# Shaping a minibinder against a pentatricopeptide repeat protein

The target is a pentatricopeptide repeat-containing protein from a flowering plant (Pentapetalae), possibly a single domain of it. Its site is mostly helical, with methionines, leucines and isoleucines bordered by charged residues.

Target sequence: MISIFAKNKMYDRAHEMLHLIHESGLQPDLITYNSLMDMYARGGECWKAEEILKGLQKAGGKTDLVSYNTVIKGFCRKGLMQEAIRILSEMTTRGIRPCIVTYNTFVTGYAGQGMFTEVDDVISYMMQHNCRPNELTYKIVVDGYCKVKKYREALEFLSKIKEMDKSFDDQSVQRLIFLVRDHM

The 67-residue binder has two helices, preceded by an acidic loop and followed by a short tail.

Starting binder sequence: DDDDDDFFGDDSLRAAIRRLARQLQLALQQARRRAKGKKGREIVERLTEAIEDFLEFLASKFGVSID

This is the structural model for those sequences.
């Protein structure tokens, strides 16, 4: 039998559970909703994760940074970057400020697709919005270059970190250079 | 599938499913405390079955044990 049934059955089961919880006179807490969104996103059902987010908002429930990051990660994992940007815009409109996890998720999505111009744009944007990249941010970029065997481009990126982020620690840069050279 | 390497640094699927299972069991426990009459007990029975079915489906889909 075809894989379509396996993928689609996940969202139907979760919907039935939420309906029955509601019939029992309960409202699941935010942690439960975020966990369901996470399972949908990991299962490739990004639109169903967003549906849960929207349903919670329509019912007057609170959504938080974890809620939005979970849905954004789902879209980024699938390479649906325009949809991830749309969710980021909604997040910001509702007064929820992106954090390092939010930006690293976008960097991961773009780097995973080899879209390094867009990676540079995200890094510039996060710095402009008072969210300083960390070693993980730069490691994600480096890993992205190495995955497509663009080792010299990874080294060039690393050589520019001091110009972009003067406070970034020299030992961290050397660790990242070492990681690139190990792949070569 | 394995075609899309995971750069996203997720926690283990086993841990994530276990966390969800705990949340659903807490909700079920609360539903049992609130159940009134035959209708309430019927809803609790259906919810129990739905939770077990969903967690079993997730465990099978992701190749993990949730016991």
């Amino acid at each position: 039998m075809i894989s379509i049934f396996a993928k689609n059955k996940m969202y139907d089961r979760a919907h039935e559970m939420l309906h029955l919880i509601h019939e029992s006179g309960l409202q699941p807490d935010l942690i439960t909703y975020n966990s369901l969104m996470d399972m949908y996103a990991r299962g490739g059902e990004c639109w169903k994760a967003e549906e849960i987010l929207k349903g919670l908002q329509k019912a007057g429930g609170k959504t938080d940074l974890v809620s939005y990051n979970t849905v954004i990660k789902g879209f980024c994992r699938k390479g649906l970057m325009q949809e991830a940007i749309r969710i980021l815009s909604e997040m910001t409109t509702r007064g929820i400020r992106p954090c390092i996890v939010t930006y690293n998720t976008f960097v991961t999505g773009y780097a995973g697709q080899g879209m390094f111009t867009e990676v540079d744009d995200v890094i510039s944007y996060m710095m402009q919005h008072n969210c300083r990249p960390n070693e993980l941010t730069y490691k994600i970029v480096v890993d992205g270059y190495c995955k497509v065997k663009k080792y010299r481009e990874a080294l060039e990126f690393l050589s520019k970190i001091k110009e972009m982020d003067k406070s970034f620690d020299d030992q961290s840069v050397q660790r990242l250079i070492f990681l690139v050279r190990d792949h070569m | 599938d394995d075609d899309d390497d995971d750069f996203f640094g997720d926690d283990s699927l086993r841990a994530a499913i276990r966390r969800l299972a705990r949340q659903l069991q807490l909700a079920l426990q609360q539903a049992r405390r609130r159940a009134k009459g035959k209708k309430g007990r019927e809803i609790v029975e259906r919810l129990t079955e739905a939770i077990e079915d969903f967690l079993e489906f997730l465990a099978s889909k992701f190749g993990v044990s949730i016991d």

All structures and effects here come from a prediction model rather than measurement, and real binding may differ. Each variant is compared with the reference, the best design so far, and edits always refer to binder positions.

## The two helices and their flanking loops

What does L24M/R46L/F54Q do to the starting design? It is predicted to be strongly deleterious. In the reference, binder Leu24 touches target Met17, binder Arg46 pairs with target Glu23, and binder Phe54 lies against target Arg13, Ala14, Met17 and Leu36. The variant cannot be placed reliably. A polar glutamine on that largely nonpolar patch is a plausible cause, though the edits are not separated.

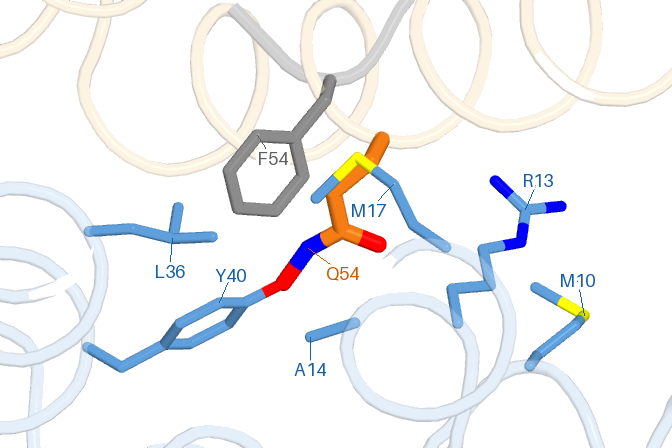
F54Q near target Arg13, Ala14, Met17 and Leu36, with the old side chain gray, the new one orange and target residues blue. Only one of the repeated predictions is pictured each time, with dashes for its possible hydrogen bonds; a bond that most other predictions lack is treated as absent in the text.

How does D6R/A31R/F62Y fare? This set is predicted to be highly deleterious, and its binding position is uncertain. Binder Asp6 forms a salt bridge with target Arg77, which an arginine could repel. Binder Ala31 only grazes the target, while binder Phe62 rests on target Met10, Met39, Arg42 and Gly43, where an added hydroxyl may fit poorly.

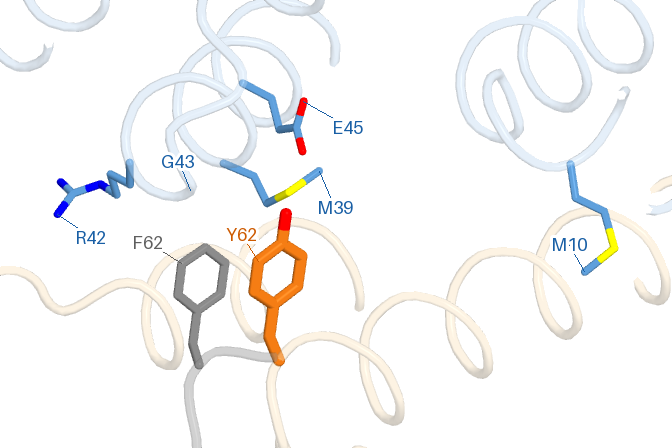
F62Y beside target Met10, Met39, Arg42 and Gly43.

What follows from I17A, in the first helix? The edit is predicted to be beneficial, and this variant becomes the reference. Binder Ile17 presses against target Met39, whereas alanine only brushes target Met10 and Met39. Elsewhere, binder Phe7 leaves target Thr108, Gly112 and Asp143 for Ala41 and Arg42. Since direct contact shrinks, the benefit may come from giving the binder room to settle differently.

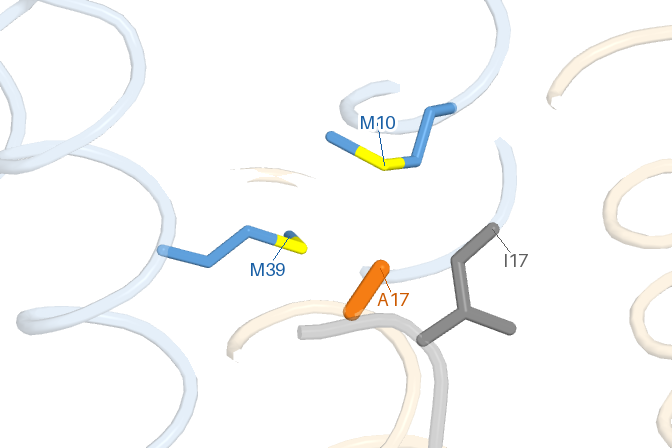
I17A near target Met10 and Met39, with the old binder laid onto the new pose.

What is the effect of D5E/R14L/L58W? The combination is predicted to be strongly deleterious. Either acid at binder position 5 skims target Lys147. Binder Leu14 loses the arginine's contact with target Ile2, while binder Trp58 keeps the leucine's contact with target Met10 and reaches Ile2 as well. Binder Phe7 leaves target Ala41 and Arg42, so the cost may extend beyond the edited positions.

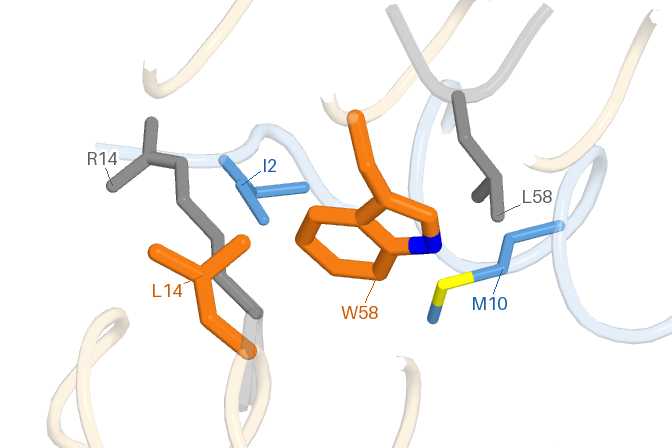
L58W and R14L with target Ile2 and Met10.

How does the first helix respond to L13Q? This single edit is predicted to be severely deleterious. Binder Leu13 nestles among target Lys7, Met10, Met39 and Gly43, and with glutamine no dependable arrangement emerges. Burying an amide between methionines probably costs hydrogen bonds to water that the pocket cannot repay.

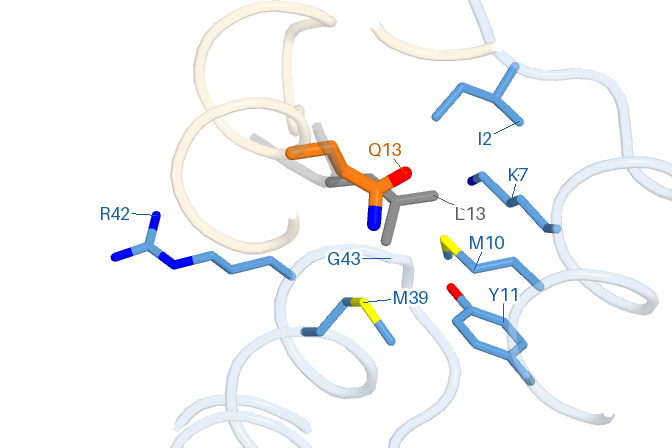
L13Q among target Lys7, Met10, Met39 and Gly43.

What happens with S12H/R46D/L58Q? A large deleterious effect is predicted, with no trustworthy model of the complex. In the reference, binder Ser12 hydrogen-bonds to target Arg42, binder Arg46 pairs with target Glu23, and binder Leu58 touches target Met10. Aspartate could repel the glutamate and glutamine may suit the methionine poorly, but no edit can be singled out.

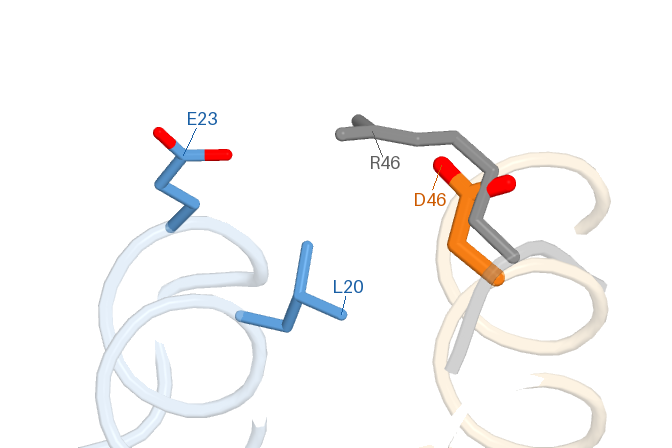
R46D near target Leu20 and Glu23, with the variant laid onto the earlier pose.

## The helical binding face

How does Q23H/L24F/D53R compare? It is predicted to be beneficial, and these edits join I17A in the reference. Binder His23 keeps the glutamine's contacts with target Ile31 and Thr32 and adds a hydrogen bond to Ser35. Binder Phe24 extends beyond the leucine's partner, target Met17, to Leu18, Ile21 and Thr32.

Binder Asp53 hardly reaches target Arg13, whereas arginine forms a salt bridge with target Glu16, despite lying near Arg13's positive charge. Fuller nonpolar packing and new polar bonds may both help, in unknown shares.

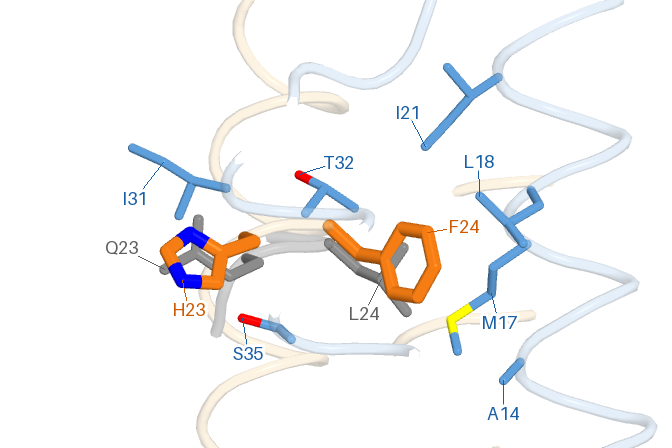
L24F and Q23H with target Met17, Leu18, Ile21, Ile31, Thr32 and Ser35.

What comes of L13Q/A27W/F57T? Together they are predicted to be strongly deleterious, and the binder shifts. Binder Gln13 hydrogen-bonds to the backbone of target Met39 but gives up the leucine's packing with target Ile2, Lys7 and Met10. Binder Trp27 reaches past target Ile21 to Leu26, Gln27 and Pro28, while binder Thr57 loses target Ala6. The added contacts apparently fail to offset the losses.

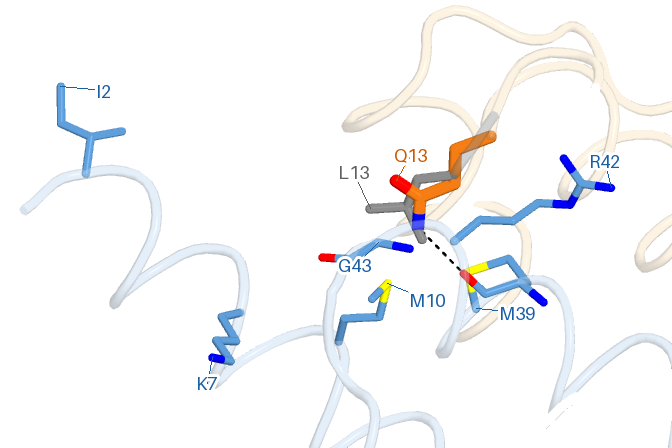
L13Q with target Ile2, Met10, Met39 and Arg42.

## The binder's acidic loop

What does F7M/I43E/G63A change? It is predicted to be highly deleterious. Binder Phe7 lies against target Ala41, Arg42, Lys73 and Arg77, but methionine moves to another patch, including target Ala111, Ile140 and Asp143. Binder Glu43 loosens the isoleucine's contact with target Glu23 and Ser24, perhaps through charge repulsion. Binder position 63 makes no lasting contact either way.

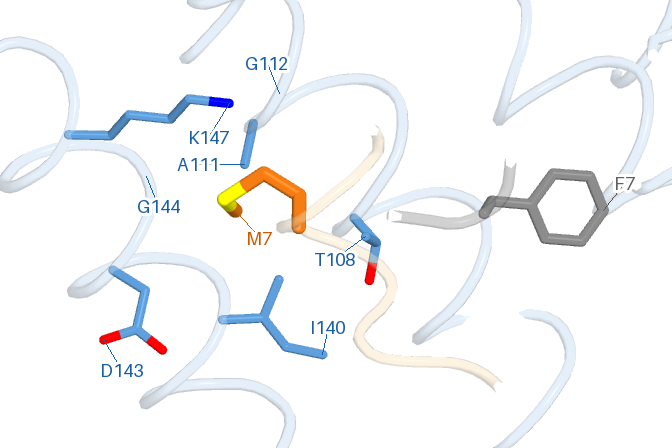
F7M near target Ala111, Ile140 and Asp143, with the old binder laid onto the new pose.

Where does F7Y/R14L/A17L lead? The variant is predicted to be deleterious. The binder shifts, and its Tyr7 leaves the phenylalanine's site to hydrogen-bond with target Lys139 and Asp143. Binder position 14 has no stable partner before or after. Binder Leu17 touches target Met10 as well as Met39, possibly restoring the crowding that alanine seems to relieve.

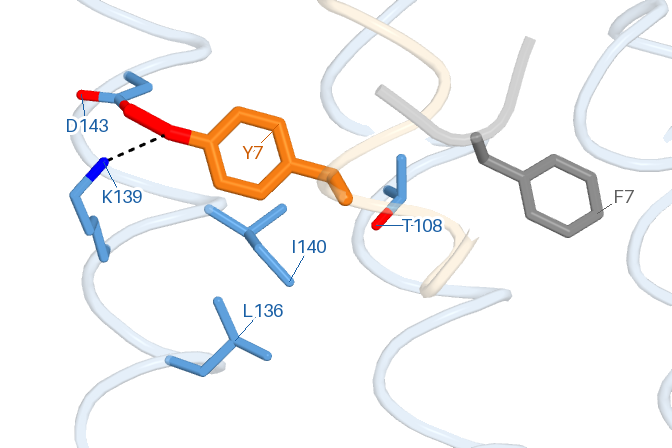
F7Y near target Thr108, Lys139 and Asp143, with the old binder laid onto the new pose.

What about D2E? It is predicted to be neutral, so the reference stays. Neither acid holds a steady contact with the target, and the charge is preserved, which probably explains the tolerance.

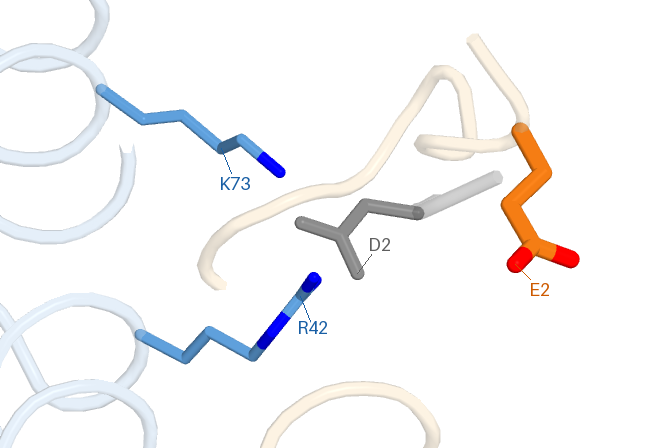
D2E with target Arg42 and Lys73.

## Side chains along the helical face

What does L13Q alone do in the current reference? The edit is predicted to be strongly deleterious. Binder Leu13 now sits snugly among target Ile2, Lys7, Met10, Met39, Arg42 and Gly43, all of which glutamine only grazes. Agreement across both references suggests that this pocket needs a nonpolar occupant.

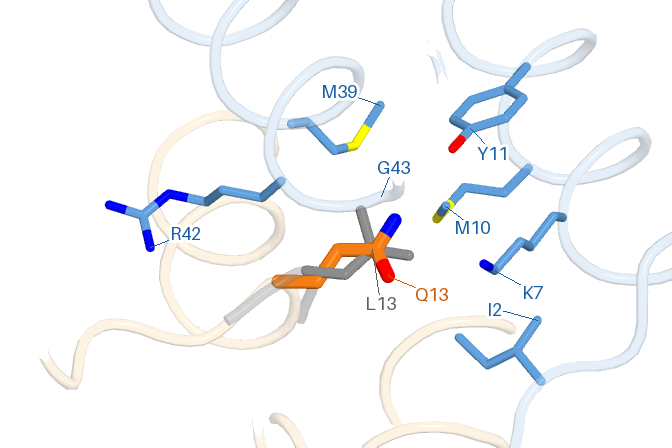
L13Q amid target Ile2, Lys7, Met10, Met39 and Arg42.

How does A27W fare by itself? It is predicted to be deleterious. Binder Ala27 touches target Ile21. Tryptophan adds target Leu26, Gln27 and Pro28, including a hydrogen bond to the Gln27 backbone, but binder Leu47 loses target Met17. The contacts do not clearly explain the result, although the large ring may disturb neighboring packing.

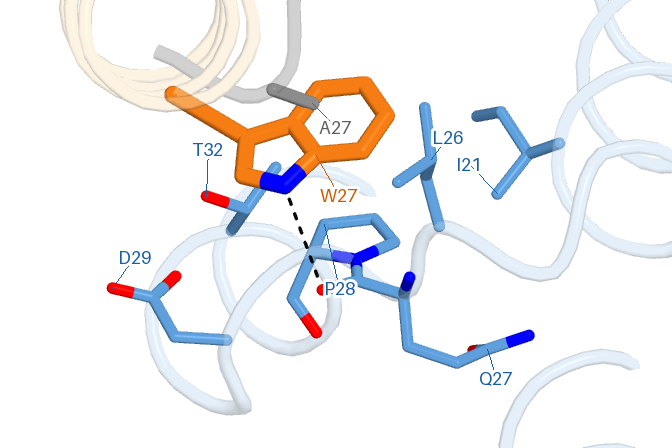
A27W beside target Ile21, Leu26, Gln27 and Pro28.

What results from A16V? The predicted effect is severely deleterious. Binder Ala16 rests on target Met39, and valine also meets target Asp38 and Arg42. Meanwhile binder Phe7 loses target Ala41 and Arg42, and binder Phe8 loses target Gly44. Valine's branched side chain, less suited to helices than alanine, may crowd this spot and displace the loop.

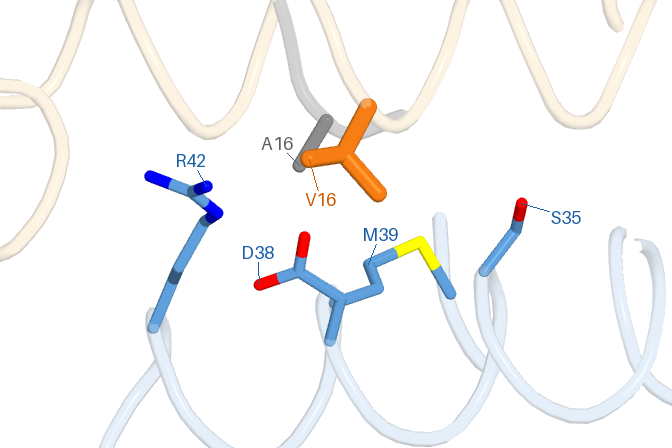
A16V near target Asp38, Met39 and Arg42.

What does F57T do on its own? It is predicted to be strongly deleterious. Binder Phe57, in the second helix, covers target Ala6, Lys9 and Met10. Threonine keeps the latter two and hydrogen-bonds to target Arg13, while binder Phe7 and Phe8 lose contacts. A small polar group seems a poor substitute for the ring's broad surface.

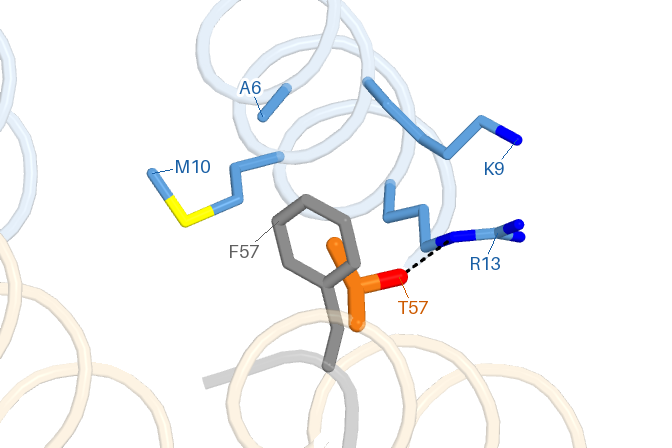
F57T with target Ala6, Lys9, Met10 and Arg13.

How does the design respond to R19K/L20H/V64Q? The set is predicted to be highly deleterious, leaving the binder without a reliable placement. In the reference, binder Arg19 pairs with target Asp38, binder Leu20 lies on target Ser35, Leu36 and Met39, and binder Val64 has no consistent partner. Because lysine preserves the charge, the more polar histidine is the likeliest cause, though it is not tested alone.

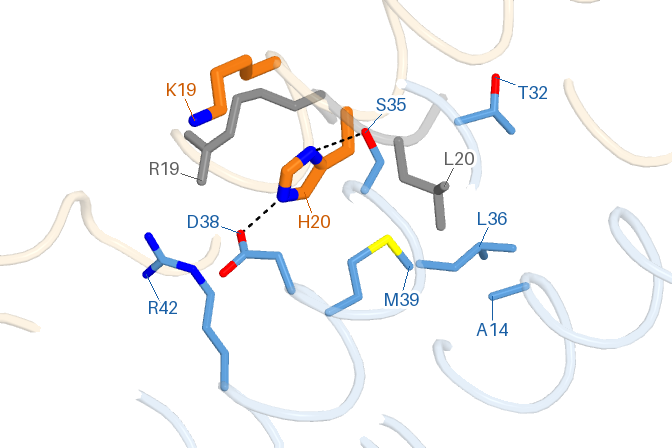
L20H and R19K near target Ser35, Leu36, Asp38 and Met39.

## The interface as a whole

The best design carries I17A/Q23H/L24F/D53R, which together are predicted to be strongly beneficial relative to the start. Its interface is modelled with confidence.

Final binder sequence: DDDDDDFFGDDSLRAAARRLARHFQLALQQARRRAKGKKGREIVERLTEAIERFLEFLASKFGVSID

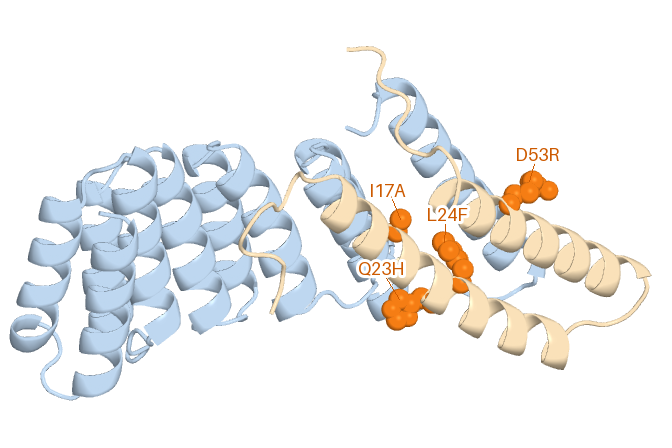
The final complex, with the target pale blue, the binder pale orange and side chains that differ from the start as orange spheres.

The predictions favor a nonpolar face over target Met10, Met17 and Met39. Single edits support leucine at binder position 13, phenylalanine at 57, and small alanines at 16, 17 and 27. Contacts and combined edits suggest that binder Leu20, Phe24 and Phe54 also carry this face.

Around it, the favored design pairs binder His23 with target Ser35, and binder Arg19, Arg46 and Arg53 with target Asp38, Glu23 and Glu16, respectively. It also keeps binder Phe7 beside target Ala41 and Arg42, a placement many deleterious variants lose.

The predictions argue against polar replacements facing the methionines and against extra bulk at the three alanines, even when these bring new contacts or hydrogen bonds.